Client: The target is desulfoferrodoxin from Selenomonadaceae: MAKRFFICKESGDIVGLIHDGGGKLSCCGEDLKELKANTTDAAQEKHVPVATYDKAARKVTVVVGSVAHPMTPEHLISWIHLETKKGAQICHLTPEDKPEAVFFLAEGDEPVAVYEYCNLHGLWKAEL

The starting minibinder is: GRILDIRNEVLNVTLTLEEDEEDGKEYLLLKVNGKVVKKVERVTREIVFKELVDFFMFKEKFAQKIVDAFFKGEKEIDYNQGQ

Predicted starting complex, target first:
């Protein structure tokens, strides 16, 4: 089941569903806008995350993207989210960070997808 | 000066041409949600295109549409984000 993320237009709050019951989401009296991965007119090579999985180490390494994305307060990758078969992990980034993340999985878990959010160009996804 | 907004419901990227009174030179101001994030001293179609692709990371076809609109004097372009 694909992970779903939403944004509040007024506050900029971003929420992800833990459980999708098919309900309608709202914040501040207005419907939340669903973020659709990989749909904006931005450079694919800078935004589609690149993930590698070292199964022996149970380590997922993510870089954004195949050509590194800049990291400034006005244009950054603000977080990277790993979806696994048994759960999810998130790495928050600041302008002082590289557009990268490392995740370790519990025994018996497997990676499914990686998401990242660019504060200008929205949500981007790659499957493992 | 010339002003173009590239915007959606949460984002406004603005290109502005301004002439500096002291030196008489024309500058391109790049803004994100009203805040100047870069000032470019030489303003040509090629330089504006390069900034849109390299600095803002727009797709080249969309960046070209922005350049064409900006130099035609258009005031805004819609930018689809997650829709």

Consultant: All structures and changes in binding discussed here are predicted, not measured.

Client: The first step is K59L with Y79F. Binder Lys59 touches target Ala42 and holds target Asp41 by a salt bridge and a backbone hydrogen bond. Binder Tyr79 lies against target Thr40 and Asp41 and hydrogen-bonds to His121. Is the pair harmful or helpful?

Consultant: Very harmful, the predictions suggest, so the starting design remains the template, the best so far. No reliable bound arrangement emerges. Removing the charge and the hydroxyl may cost polar contacts, but their effects cannot be separated.

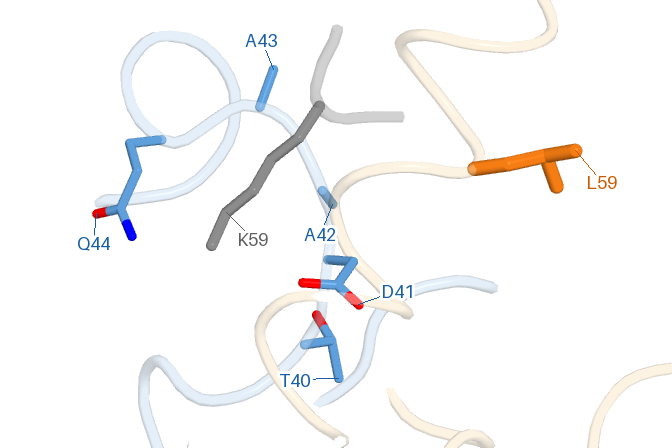
K59L laid onto the template's pose, with the old side chain gray, the new one orange, and target residues including Asp41 and Ala42 blue. Each close-up shows one of several predicted models, with close polar atoms joined by dashes; a bond that most other predictions lack is treated as absent in the text.

Client: Binder Phe55 hydrogen-bonds through its backbone to target His75, and binder Tyr79 bonds to target His121. Say whether F55M with Y79W hurts or helps binding.

Consultant: It hurts predicted binding, and the binder's placement is uncertain. Tryptophan may be too bulky for the tyrosine's site, or methionine may support the first helix less well.

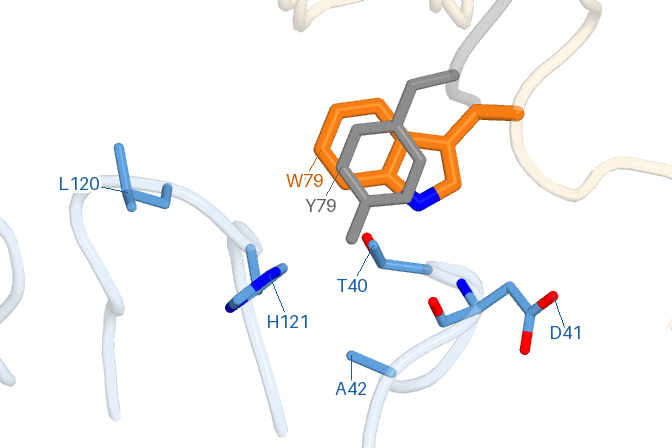
Y79W beside target Thr40, Asp41 and His121.

Client: In a binder loop, Met57 bonds to the backbone of target Ala43 and touches Lys46, Pro70 and His75, while its neighbour Phe58 meets target His121. Will M57Y with F58L let the binder engage more strongly?

Consultant: No, less strongly, as modelled. Without a dependable pose, I can only suggest that tyrosine crowds its site or leucine covers the histidine less well than a ring.

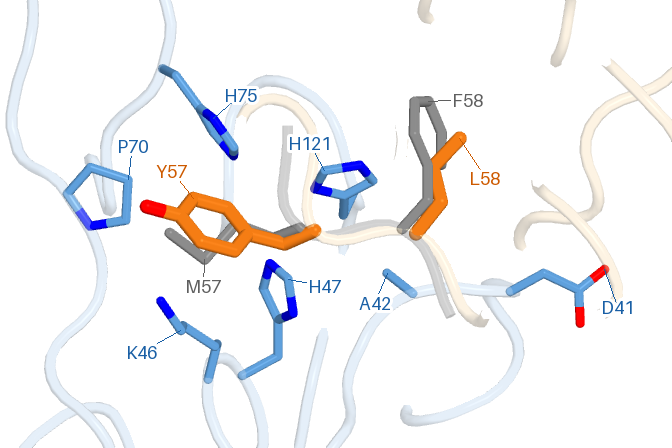
M57Y and F58L near target Lys46, Pro70, His75 and His121.

Client: Binder Phe58 and Tyr79 both rest on target His121. Is F58Y with Y79S harmful or helpful?

Consultant: Harmful, according to the prediction, which settles on no clear complex. Serine probably cannot reach what tyrosine does, and the added hydroxyl at 58 could also be a burden.

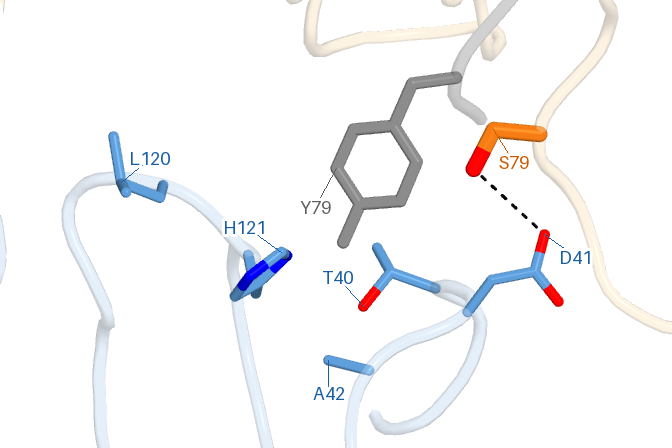
Y79S with target Thr40, Asp41 and His121.

Client: Binder Lys35, on a strand, forms a salt bridge with target Glu74. Does K35R hurt or help when paired with Y79M, which replaces the ring against target Thr40 and His121?

Consultant: It is expected to hurt, and the new contacts are too uncertain to describe. Arginine keeps the charge whereas methionine loses both ring and hydroxyl, so position 79 is the likelier, though unproven, cause.

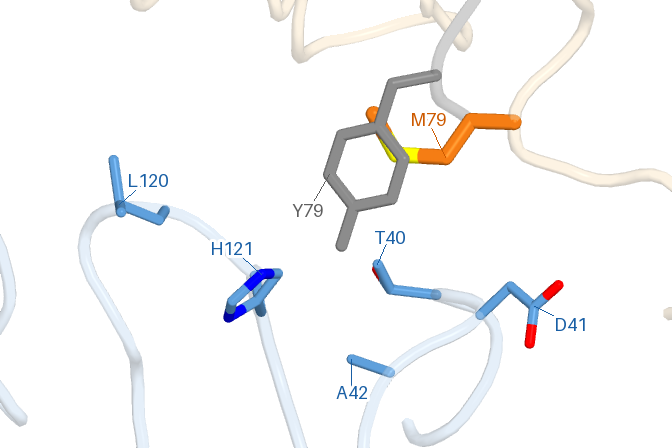
Y79M near target Thr40, Asp41 and His121.

Client: Binder Val10 touches target Lys9 from a loop, and binder Lys59 pairs with target Asp41. Will V10I with K59S make the binder engage more strongly?

Consultant: Yes, more strongly in the prediction, and this becomes the template. Ile10 contacts target Ile7 and Lys33. Ser59 keeps the backbone bond to target Asp41 and replaces the salt bridge with a hydrogen bond, while binder Met57 gains target His69. A short hydroxyl side chain may suit the aspartate, and isoleucine's extra carbon may improve packing.

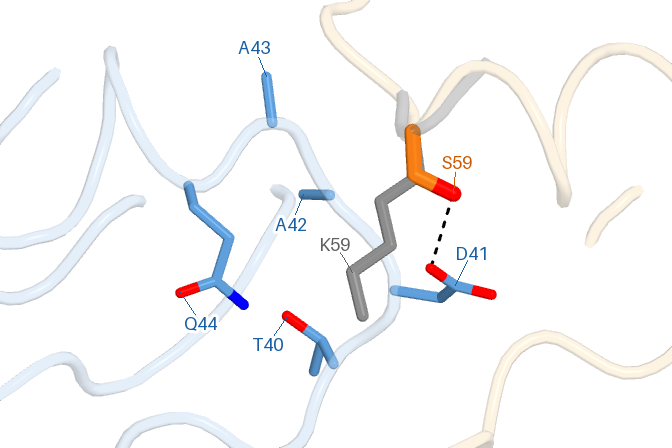
K59S beside target Asp41 and Ala42.

Client: Binder Lys31, on a strand, has no lasting target contact. Binder Met57 sits against target Lys46, His69, Pro70 and His75. Is K31Y with M57S harmful or helpful?

Consultant: Helpful, as computed, so both substitutions are carried forward. Ser57 keeps only the backbone bond to target Ala43, and Tyr31 makes no steady contact. Binder Val53 gains a backbone bond to target Lys46 and binder Glu9 meets target Lys33, but the salt bridge to target Glu74 goes. The binder may settle differently, though these contacts do not clearly explain the gain.

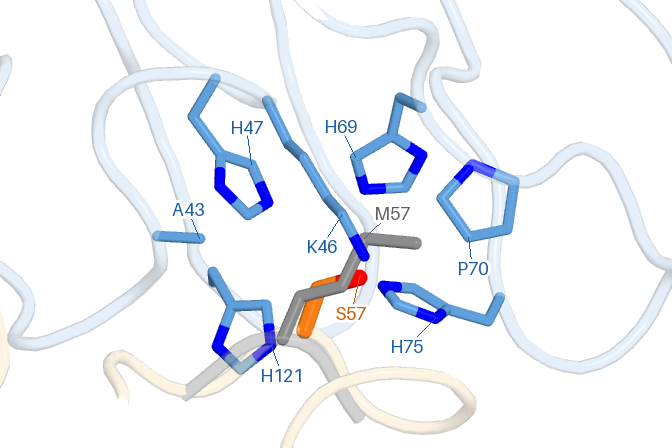
M57S among target Ala43, Lys46, His69, Pro70 and His75.

Client: Binder Ser57 has just that bond to target Ala43, and binder Lys72, in the second helix, is off the interface. Say whether S57L with K72E hurts or helps.

Consultant: It hurts, by the prediction. Leu57 nestles against target Lys46, His47, His69, Pro70 and His75, while binder Val53 loses its bond to Lys46. That loss, or the charge reversal on the helix, may outweigh the added packing.

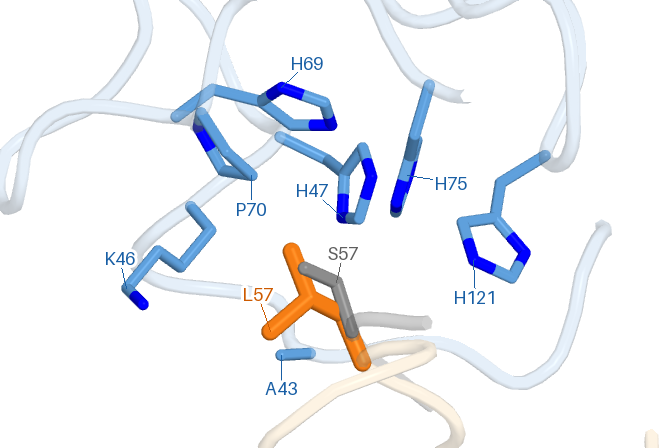
S57L with target Ala43, Lys46, His47 and His75.

Client: Binder Asp20, on a strand, has no regular target partner, and Ser57 still holds only target Ala43. Will D20Y with S57L strengthen engagement?

Consultant: Yes, predicted binding is far stronger, and this is the new template. Leu57 again keeps the backbone bond and fills the site around target His47, His69 and Pro70. Binder Leu11 gains target Tyr117, and binder Glu9 moves its salt bridge from target Lys33 to Lys9, although binder Arg7 also nears that positive charge. Leucine plausibly suits those rings, but it appears in the previous, poorer pair too, so the accompanying substitution matters. Tyr20 has no steady target contact and may act through the binder's fold or charge.

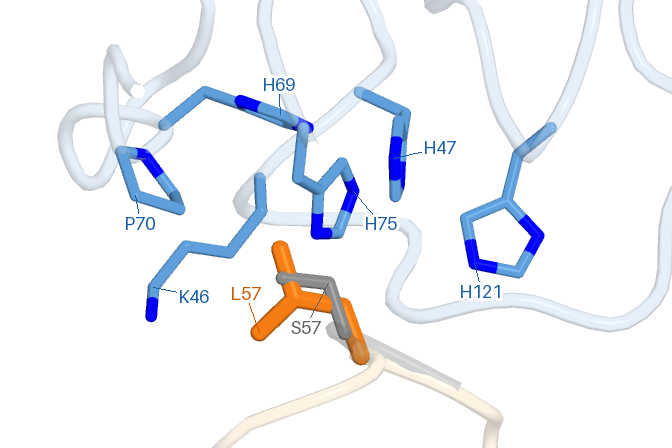
S57L among target Lys46, His47, His69, Pro70 and His75.

Client: Binder Leu57 occupies that histidine-lined site, and binder Gln81 touches target Leu35 and bonds to the backbone of Lys36. Is L57F with Q81Y harmful or helpful?

Consultant: Harmful, going by the model. Phe57 keeps the same partners, but Tyr81 shifts to target Thr39, Thr40 and Gly122, and binder Tyr79 leaves Thr40. Losing the glutamine's hydrogen bond may matter, as may the bulkier ring at 57.

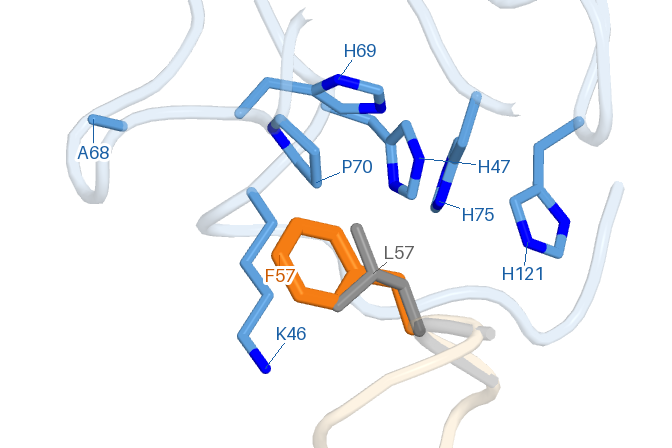
L57F among target His47, His69, Pro70 and His75.

Client: Binder Asn12 hydrogen-bonds to the backbone of target Lys9, as binder Gln81 does to target Lys36. Does N12K with Q81T hurt or help?

Consultant: Neither, in the prediction, so the template stays. Lys12 bonds to the backbone of target Glu10, and Thr81 has no lasting contact. Binder Val13 and Val32 pick up target Leu120 and Glu74 respectively, perhaps offsetting that loss.

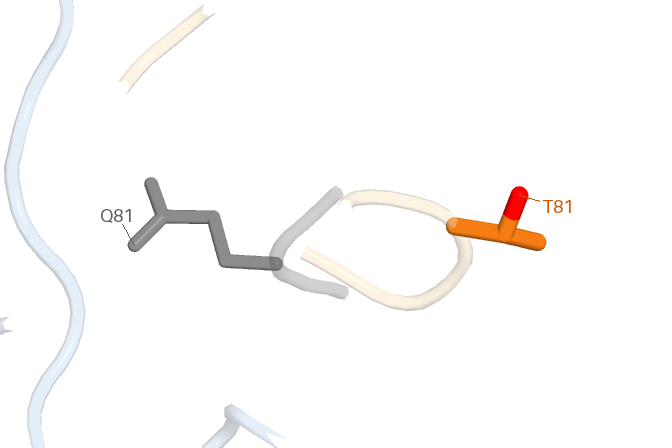
Q81T with the old binder laid onto the new pose, and no target residue near enough to draw.

Client: Binder Leu11 lies on target Tyr117, His121 and Gly122. Binder Tyr79 now touches target Thr40 and bonds to the backbone of Leu120. Will L11S with Y79L give a stronger hold?

Consultant: No, a far weaker one is predicted. Ser11 only grazes target Lys9 and Asn119, Leu79 loses steady contact, and binder Asn12 gives up its bond to target Lys9. The smaller side chains probably leave this patch uncovered, and leucine cannot replace the tyrosine's hydrogen bond.

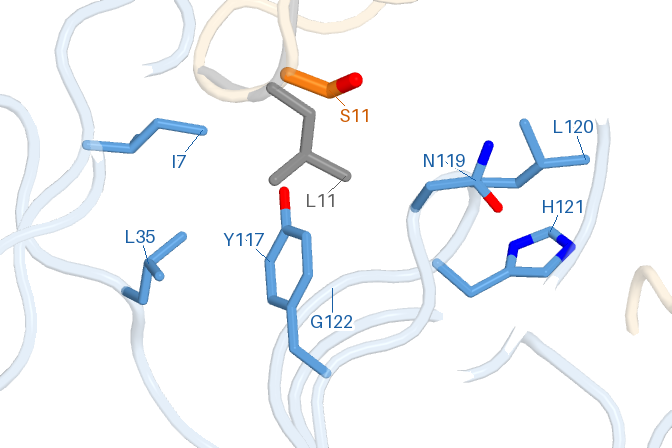
L11S near target Tyr117, Asn119, His121 and Gly122.

Client: Binder Leu11 covers that patch around target Tyr117, and binder Leu15 meets target Leu120 from a strand. Say whether L11R with L15F hurts or helps.

Consultant: Neither, as computed. Arg11 keeps the leucine's partners, adds target Ile7 and Leu35, and bonds to the backbone of Leu120. Phe15 touches target Leu120 and His121. Arginine's long carbon stem may stand in for leucine, with the cost of partly burying its charge cancelling the gains.

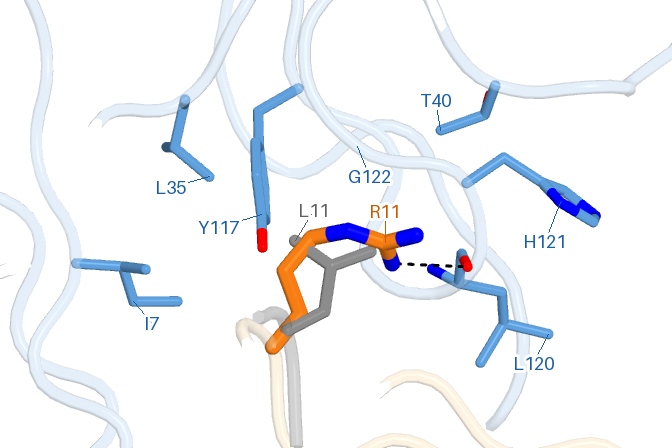
L11R beside target Ile7, Leu35, Tyr117 and Leu120.

Client: Binder Val37 touches target Glu74, and binder Phe58 leans on target His121. Is V37F with F58H harmful or helpful?

Consultant: Very harmful, the model suggests. Phe37 still meets Glu74, but His58 merely brushes its target neighbours, and binder Ser59 loses its backbone bond and packing with target Asp41. A more polar ring at 58 may unseat the loop, though V37F could contribute.

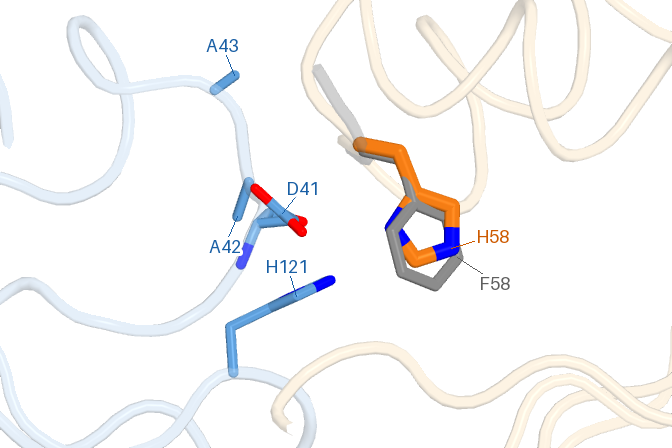
F58H near target Asp41, Ala42, Ala43 and His121.

Client: Binder Ser59 hydrogen-bonds to target Asp41, and binder Gln81 to target Lys36. Will S59I with Q81R let the binder engage more strongly?

Consultant: No, much less strongly by prediction, with no trustworthy placement. Isoleucine removes the hydroxyl and may crowd the aspartate, while arginine may be unwelcome near the target's lysine.

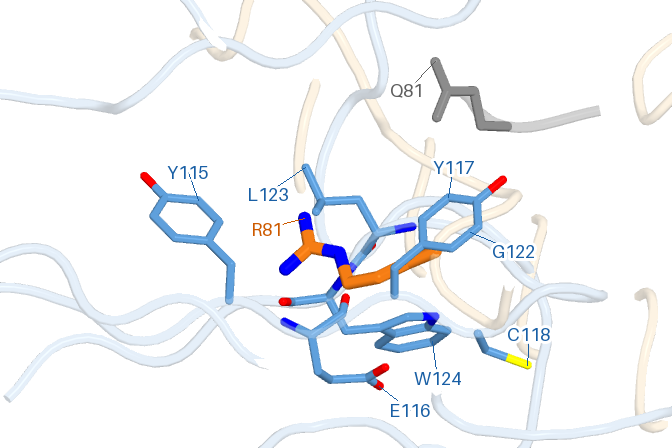
Q81R laid onto the template's pose, near target Tyr117, Gly122 and Trp124.

Client: Binder Ile10 now only skims target Ile7 and Lys33 through Leu35. Binder Phe56 bonds through its backbone to target His121. Is I10L with F56Y harmful or helpful?

Consultant: Neither, apparently, in the model. Leu10 sits more firmly on target Ile7, Lys33 and Leu35, and Tyr56 keeps the bond, which uses no side-chain atoms. The extra packing seems to be worth little.

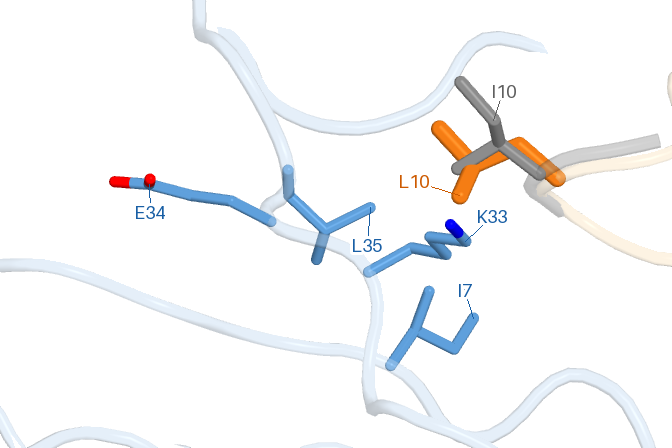
I10L beside target Ile7, Lys33 and Leu35.

Client: Binder Ile10 has that light contact around target Ile7, and binder Phe62 rests on target Asp41 from the second helix. Does I10N with F62K hurt or help?

Consultant: It hurts computed binding. Asn10 hardly reaches target Ile7 and Lys33, and Lys62 touches Asp41 without forming a salt bridge. Both substitutions give up hydrophobic surface, seemingly with no polar bond in return.

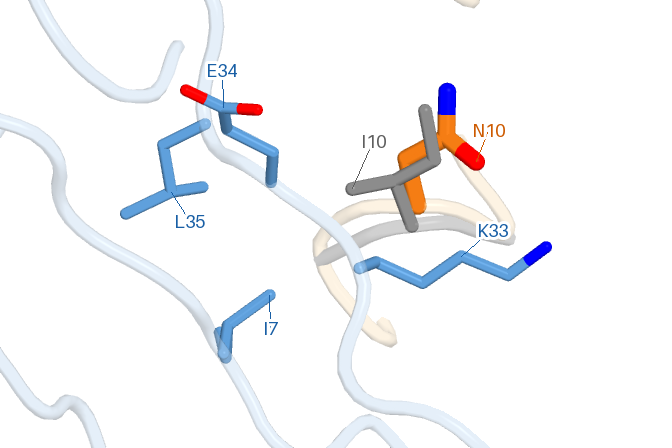
I10N near target Ile7 and Lys33.

Client: Binder Asn12 bonds to the backbone of target Lys9, while the binder's terminal Gln83 has no stable partner. Will N12D with Q83N tighten binding?

Consultant: No, it is predicted to be about as strong. Asp12 still touches Lys9 but loses the hydrogen bond, and binder Val32 gains target Glu74. That bond therefore looks dispensable.

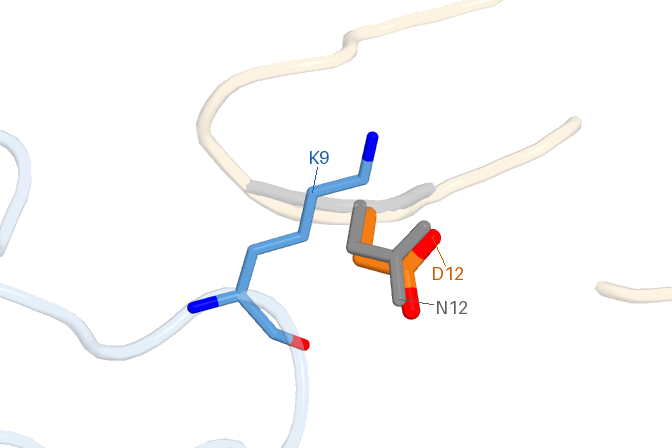
N12D beside target Lys9.

Client: Binder Val32 just reaches target Glu74 and Leu120, and binder Leu57 lies against target Lys46, His47, His69, Pro70 and His75. Is V32I with L57E harmful or helpful?

Consultant: Harmful, as predicted. Ile32 makes fuller contact with the valine's partners. Glu57 gains a salt bridge to target Lys46 and a hydrogen bond to His69 but loses His47, and binder Tyr79 leaves target Thr40. Stripping water from the carboxylate may cost more than the new bonds repay, though neither substitution is tested alone.

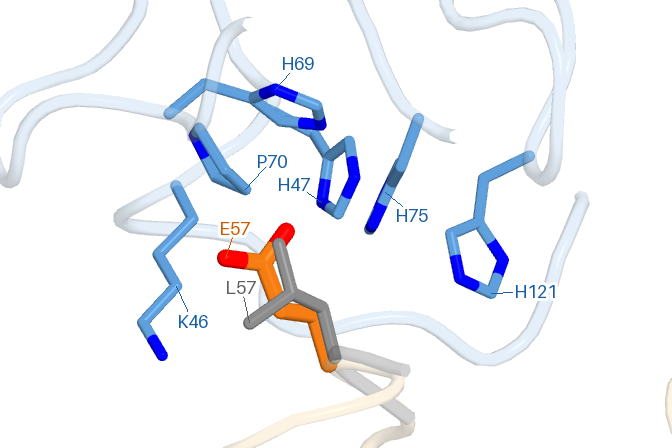
L57E among target Lys46, His47 and His69.

Client: Which design is best overall?

Consultant: The template from step nine, carrying V10I, D20Y, K31Y, M57L and K59S, is predicted to bind far better than the start. Its sequence is: GRILDIRNEILNVTLTLEEYEEDGKEYLLLYVNGKVVKKVERVTREIVFKELVDFFLFSEKFAQKIVDAFFKGEKEIDYNQGQ

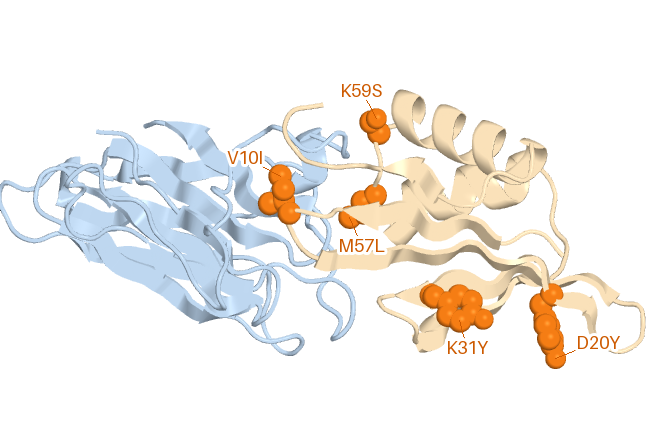
The final complex, with the target pale blue, the binder pale orange, and side chains that differ from the start as orange spheres.

Client: What does this target want from a binder?

Consultant: The predictions favor a binder loop at 57 to 59 whose backbone bonds to target Ala43 and Asp41. They favor leucine at 57 against the target's histidines and Pro70, although serine is workable there, phenylalanine at 58 against target His121, and a small hydrogen-bonding serine at 59. Around that loop, they favor tyrosine at binder 79 and a side chain at 11 long enough to cover target Tyr117. Binder positions 12 and 83 look tolerant, and 10 accepts isoleucine or leucine. The binder's tyrosines at 20 and 31 accompany gains that no direct contact of theirs explains.

Every pair that replaces binder Phe58 or Tyr79 is predicted to bind worse, as are those bringing serine to 11, glutamate or an aromatic ring to 57, a branched hydrophobic residue to 59, or lysine to 62. Because the substitutions come in pairs, each preference remains an inference.